The binder, a nanobody, covered a mostly helical surface of a DUF6922 domain-containing protein from the Microgenomates group. On that surface, a patch of aromatic and aliphatic side chains lay beside polar and positively charged ones.

Target sequence: MSNQTLPEYVTKYFWGDDLSQLSLENNESYIVQTILNIGDQQAVKWLLSAVDRSSIINRLPQLKLTPQSANFWNIYLS

Starting nanobody: QVQLVETGGGLVQPGGSLRLSCTASGFSSGILAMTWYRQAPGKQRELVAVIDLLGPSINYTDSVRGRFTISRDNTKNMVYLQMNSLKPEDTAVYYCNVFGSNSWGQGTQVTVSS

Computed backbone of the complex, before any changes:
């Protein structure tokens, strides 16, 4: 399986989750929210390549982002 | 370790212009973006402008769009903020940064007052 498994540099942010069950297909909003809030540059670059920009933009109002993350991402993605 | 030096601030009348400069060093290659933030007294630091270094895009907070221009000089690791049509609400300390850095420079004070 060219696996929909997430790279290690991404999965490190999901330390309380069952990684065998974690996928973009089933958990996109959760993964996007987590990486936008706390992801480093490498994880963010992965997210932007793996998820359509329009999907991220459409989700932004519904995500639980920190004030700092919301400020940055609403401007960066606009 | 990231090091950031901002220059170019000053006192200017409403409608005036200033150009801020930023030297950024100590970051690894391939950074996502360079930024300008500002912080007015009693307020949280807010993003003003961002230039994407991996895909060619530039974005601004709404209150400065059309008045401010971010640009960069790749050969010197410099980023600039050209500020035109300045208003009193632009008064703040301005900081540059790179995506993912929690290190900040001293900033440069911009004061817009008659």
């Amino acid at each position: 399986m060219s696996n929909q498994t997430l790279p290690e540099y991404v999965t490190k942010y999901f330390w309380g989750d069952d990684l065998s069950q974690l996928s973009l297909e089933n958990n996109e909003s959760y993964i996007v929210q987590t990486i936008l809030n706390i992801g480093d540059q490498q994880a963010v670059k992965w997210l932007l390549s793996a998820v359509d920009r329009s999907s991220i933009i459409n989700r932004l109002p519904q995500l639980k982002l920190t004030p700092q993350s919301a400020n940055f991402w609403n401007i960066y993605l606009s | 370790q990231v090091q950031l030096v901002e220059t170019g601030g000053g006192l200017v009348q409403p409608g005036g212009s200033l150009r801020l400069s930023c030297t950024a060093s100590g970051f690894s290659s391939g950074i996502l973006a360079m930024t300008w933030y500002r912080q007015a007294p009693g307020k949280q630091r807010e993003l003003v402008a961002v230039i994407d270094l991996l895909g060619p895009s530039i974005n601004y907070t709404d209150s400065v769009r059309g008045r401010f221009t971010i640009s960069r000089d790749n050969t010197k690791n410099m980023v600039y903020l050209q500020m035109n049509s300045l208003k009193p609400e632009d008064t703040a300390v301005y900081y540059c940064n790179v995506f993912g850095s929690n290190s900040w420079g001293q900033g440069t004070q911009v004061t817009v007052s008659s």

All structures and effects on binding were computed rather than measured. Residues are numbered sequentially along each chain, not by an antibody scheme.

At the start, binder G30 and L32 in CDR1 met target Q41 and K45, with CDR2 residue L54 also against that lysine. Binder L32, A33, V50, D52 and N59 gathered around target Y76. Framework L47 lay over target N71, F72 and I75, while F99 in CDR3 rested against target Q41, V44, F72 and W73.

## Round 1: N59->I

The predicted affinity of the N59->I variant, set against the starting design, came out far behind. In CDR2, N59 had leaned on target I75 and hydrogen-bonded to S78 and the backbone of Y76. An isoleucine side chain cannot form those bonds, a plausible cause of the loss, although the variant could not be placed reliably on the target.

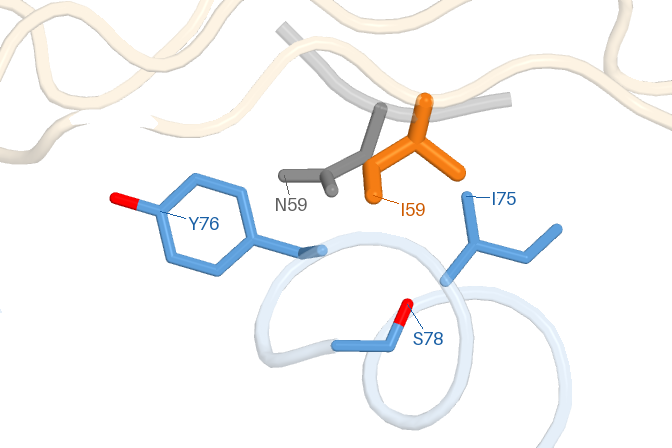
Binder mutation N59->I, with the old side chain in gray, the new one in orange, and target I75, Y76 and S78 in blue. In every panel, a dashed line is a polar contact in that particular model; the description keeps to bonds found in a majority of the models.

## Round 2: T35->I

Modeling suggested that, upon T35->I, the binder lost much of its affinity for the target. This CDR1 threonine had only grazed target F72, and the variant had no dependable bound structure. So slight a contact did not explain so large a loss.

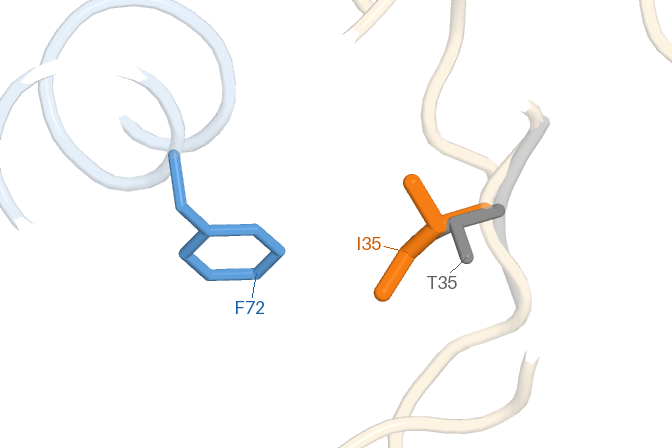
Binder T35->I near target F72, with the variant laid onto the earlier design's pose.

## Round 3: L32->F and F99->E

Entry for the variant carrying L32->F and F99->E. Predicted verdict: a severely impaired binder. Binder L32 had fitted against target Q41, K45 and Y76, and F99 against the largely hydrophobic patch around V44, F72 and W73. No trustworthy complex emerged. A carboxylate on that patch would probably be costly, and a ring at position 32 might crowd its neighbors, but the effects could not be separated.

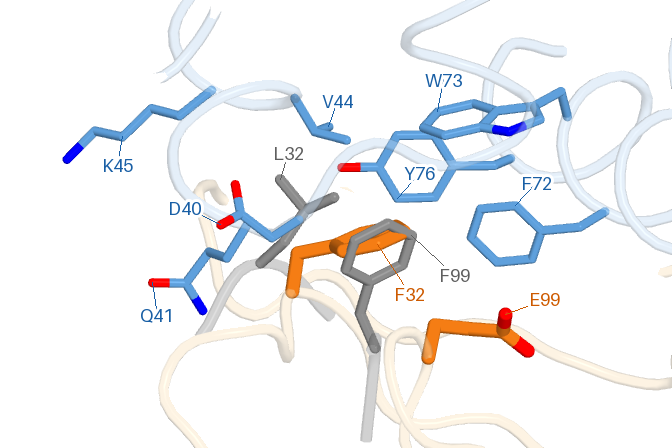
Binder L32->F and F99->E among target Q41, V44, K45, F72, W73 and Y76.

## Round 4: F99->H

Against the working design, still the starting sequence, F99->H fell far behind in computed affinity. Histidine kept a flat ring where phenylalanine had met target V44, F72 and W73, yet the binder's placement became uncertain. A smaller, more polar ring apparently could not serve this greasy surface.

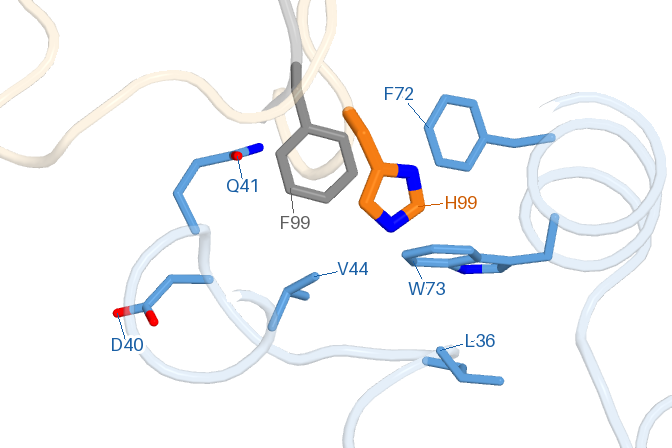
Binder F99->H beside target Q41, V44, F72 and W73.

## Round 5: V50->I

Upon V50->I, modeling indicated a large loss of affinity. The CDR2 valine had sat against target Y76, and adding just a methyl group left no convincing binding geometry. This suggested that there was little spare room beside the tyrosine.

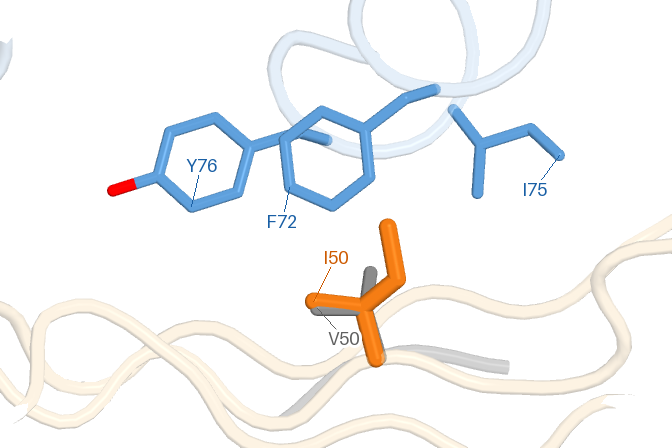
Binder V50->I with target F72, I75 and Y76.

## Round 6: G30->D

The G30->D variant was entered with a predicted verdict of improved binder. In CDR1, G30 had hydrogen-bonded through its backbone to target Q41 and K45. Aspartate kept those bonds and added a salt bridge to K45, and this charge pairing was the likely source of the gain. D30 was carried into the working design.

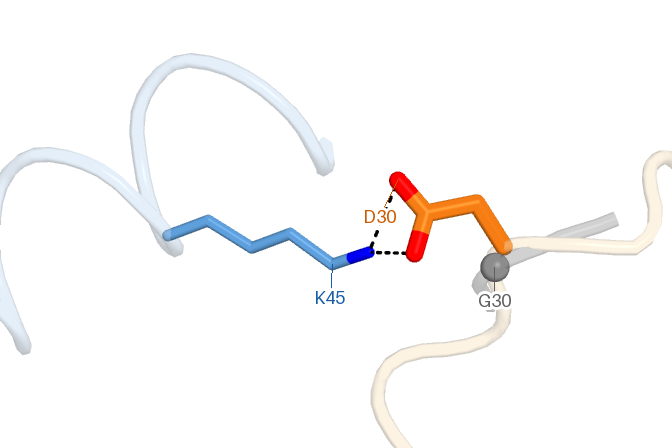
Binder G30->D next to target K45.

## Round 7: A33->L and V50->T

With A33->L and V50->T together, predicted affinity trailed the working design by a wide margin. Both original binder residues had touched target Y76, and the variant's contacts could not be established. Leucine may have overfilled the space, or threonine may have put a hydroxyl where a methyl fitted better. Neither mutation was tested alone.

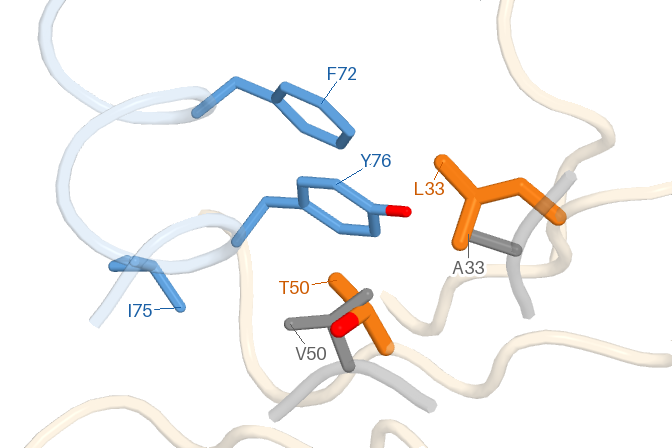
Binder A33->L and V50->T near target F72, I75 and Y76.

## Round 8: L54->Y and F99->L

Modeling suggested that, upon L54->Y and F99->L, the binder lost a great deal of affinity. Binder L54 had rested on target K45, whereas the tyrosine found no lasting partner. L99 still reached target V44, F72 and W73 but no longer Q41. Binder L32 traded target Y76 for V44, and binder D30 lost its backbone bond to K45. Either mutation could have caused this wider disturbance.

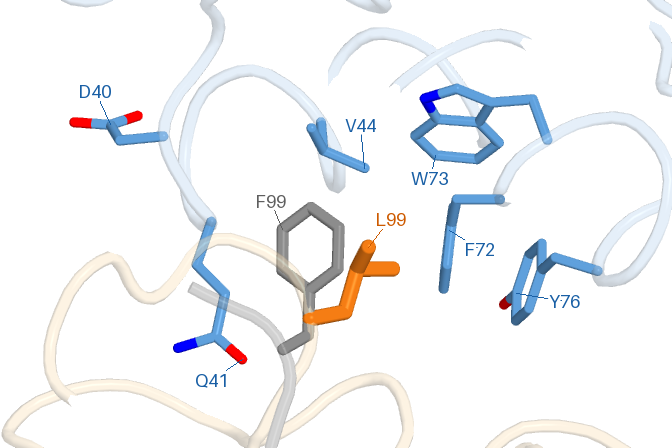
Binder F99->L with target Q41, V44, F72, W73 and Y76.

## Round 9: S28->G

Entry for S28->G. Computed verdict: a roughly equivalent binder. The CDR1 serine had merely brushed target Q41, and glycine made no persistent contact, so this side chain seemed to contribute little. The working design kept S28.

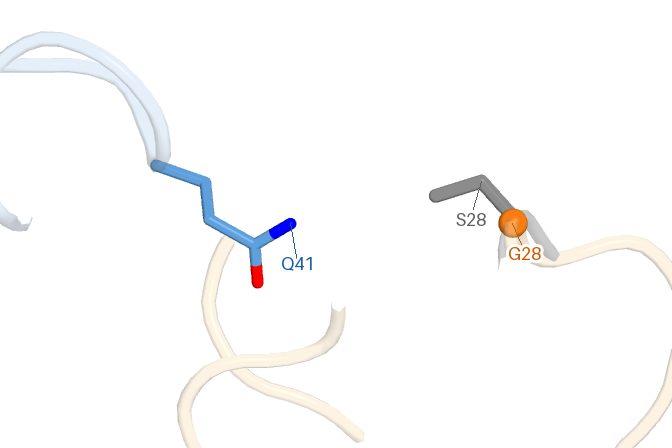
Binder S28->G near target Q41.

## Round 10: S57->G

The modeled affinity of S57->G came out about even with the working design. Neither residue at this CDR2 position held a stable contact with the target. Elsewhere, binder F99 gained a backbone hydrogen bond to target Q41 as binder D30 lost its own, and binder L32 lost its packing against Q41 and K45. These shifts had little apparent net effect, and the mutation was not kept.

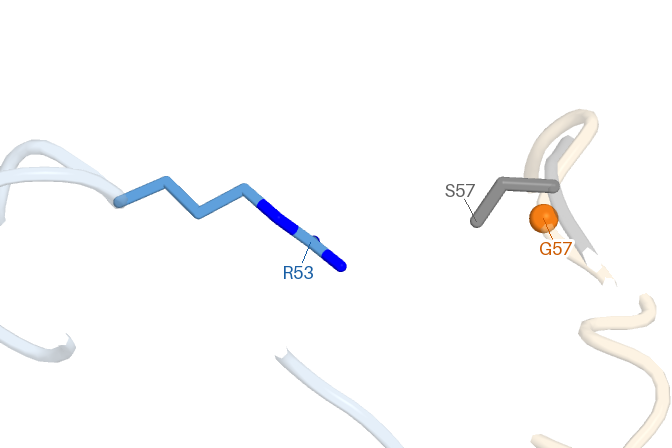
Binder S57->G near target R53.

## Round 11: L32->G and D52->M

Upon L32->G and D52->M, the binder was predicted to lose affinity heavily. In the working design, D52 had nestled against target Y76, hydrogen-bonded to it and formed a salt bridge with target R53. Methionine removed the carboxylate, while glycine removed the L32 side chain that had met target Q41, K45 and Y76. No reliable complex was obtained, and either loss might have sufficed.

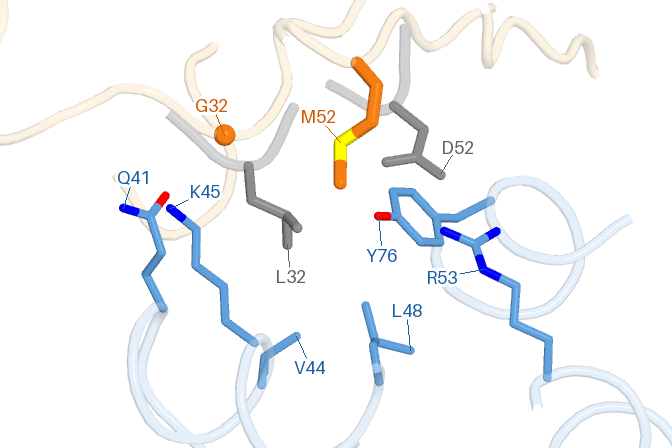
Binder L32->G and D52->M, laid onto the earlier design's pose, with target Q41, K45, R53 and Y76.

## Round 12: D30->L

For D30->L, the predicted verdict was a strongly impaired binder. Leucine preserved the backbone bond to target Q41 but lost both the salt bridge and the backbone bond to K45. Since aspartate had also outperformed glycine, the position appeared to reward negative charge more than added bulk.

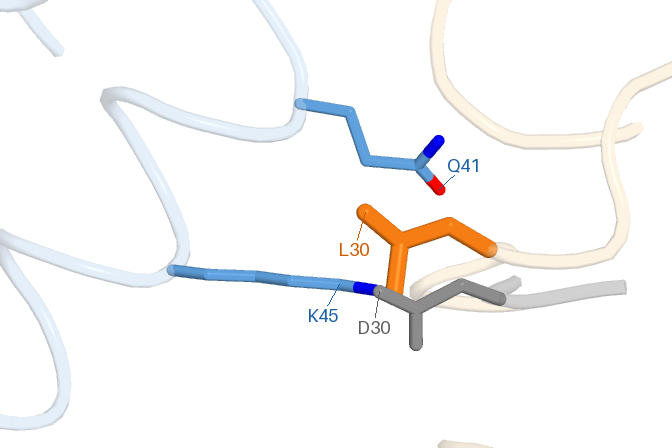
Binder D30->L beside target Q41 and K45.

## Round 13: L54->E and G100->R

The predicted affinity of the variant with L54->E and G100->R, set against the working design, came out ahead. Binder E54 turned a nonpolar contact with target K45 into a salt bridge. In CDR3, where G100 had made no sustained contact, arginine lay along target I38 and hydrogen-bonded to the backbone of I35, L36 and G39. Carbonyls near the end of a helix are often free to accept such bonds from a guanidinium group.

Binder I31 also picked up target Q41, binder V50 reached F72, and binder F99 gained a backbone bond to Q41. In exchange, the binder lost the D30 backbone bond and L32 packing at target Q41, along with the A33 contact at Y76. Both mutations made chemical sense, but neither could be credited alone, and both were carried forward.

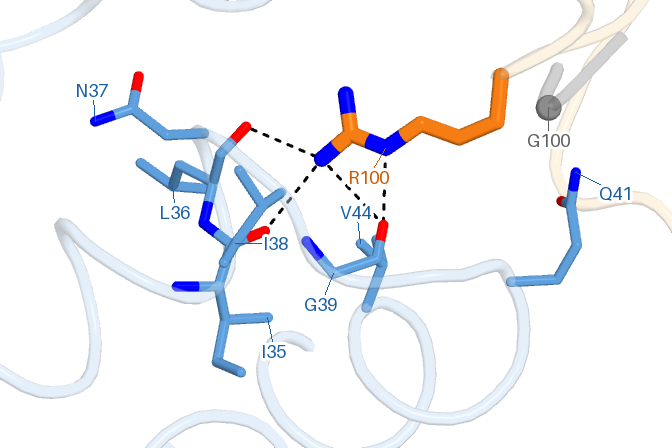
Binder G100->R with target I35, L36, N37, I38 and G39.

## Round 14: N59->P

Modeling suggested that N59->P cost the binder much of its affinity. Asparagine had touched target I75 and Y76 and hydrogen-bonded to S78 and the Y76 backbone, and proline maintained none of this. Binder L47 also lost its backbone bond to target N71, and new packing by binder A33, T35 and L47 did not compensate. As with isoleucine, missing hydrogen bonds were a likely cause, and proline may also have distorted the strand.

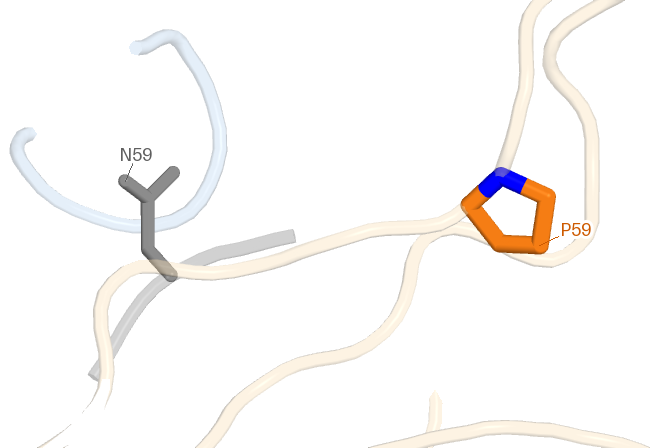
Binder N59->P, with the old binder laid onto the new pose and no target residue close enough to be drawn.

## Round 15: F99->L

Entry for F99->L, this time alone. Predicted verdict: a greatly impaired binder. Leucine retained target F72 but gave up V44, W73 and the backbone bond to Q41. Among other shifts, binder L32 left target Y76 and binder L47 lost its bond to N71. Taken with the histidine result, this implied that the site needed a side chain both large and nonpolar.

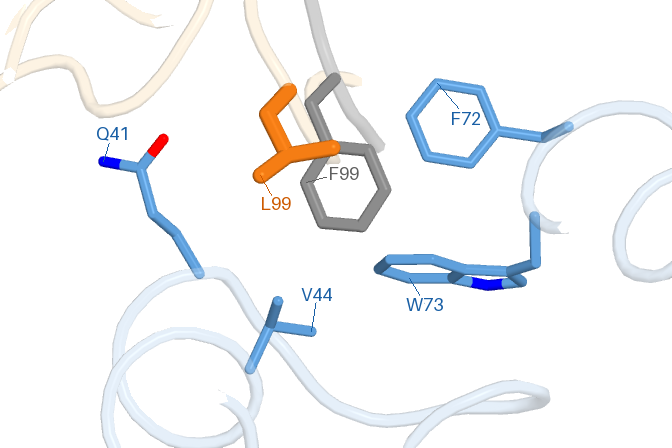
Binder F99->L among target Q41, V44, F72 and W73.

## Round 16: I31->T

In computed affinity, the I31->T variant came out ahead of the working design. Both residues at this CDR1 position lay against target Q41, and binder D30 now did so too. A smaller, polar side chain may suit the glutamine better, but the contacts did not clearly explain the gain. T31 was kept.

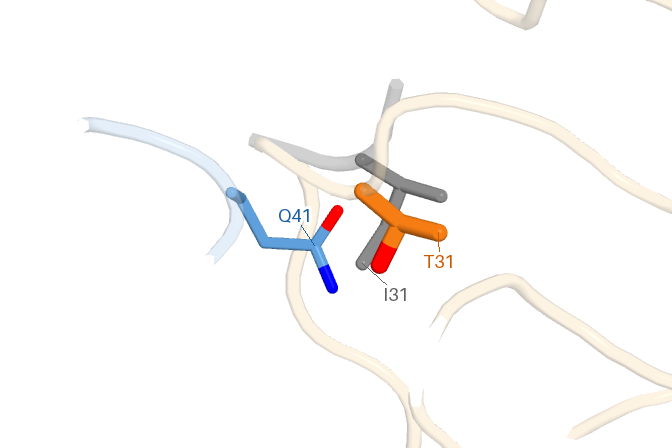
Binder I31->T beside target Q41.

## The resulting design

The best design combined G30->D, I31->T, L54->E and G100->R. It was predicted to bind far better than the start, with a confidently modeled interface.

Final nanobody: QVQLVETGGGLVQPGGSLRLSCTASGFSSDTLAMTWYRQAPGKQRELVAVIDLEGPSINYTDSVRGRFTISRDNTKNMVYLQMNSLKPEDTAVYYCNVFRSNSWGQGTQVTVSS

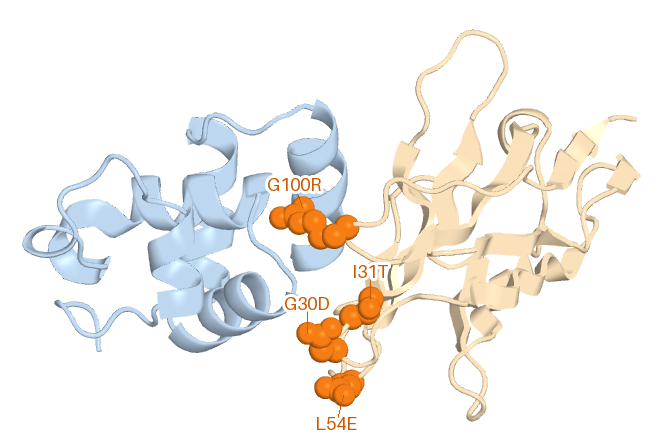
The whole final complex, with the target in pale blue, the binder in pale orange and the side chains that differ from the start as orange spheres.

In this complex, the salt bridge to target K45 came from binder E54, while D30 held that lysine only through a backbone bond. Binder S57 now hydrogen-bonded to target R53.

The predictions favored a closely fitted nonpolar center, with phenylalanine at binder position 99 against target V44, F72 and W73, and valine at 50 against F72 and Y76. Binder L32, L47 and D52 completed this region, though none was tested individually. Around it, they favored asparagine at 59 for hydrogen bonds to the target's C-terminal end, aspartate at 30 near target K45 and threonine at 31 beside Q41. Glutamate at 54 and arginine at 100 were favored as a pair, engaging target K45 and the backbone around I35 to G39.

The changes to avoid, by these predictions, were a smaller or more polar residue at binder position 99, isoleucine at 35 or 50, leucine at 30, and loss of the hydrogen-bonding side chain at 59.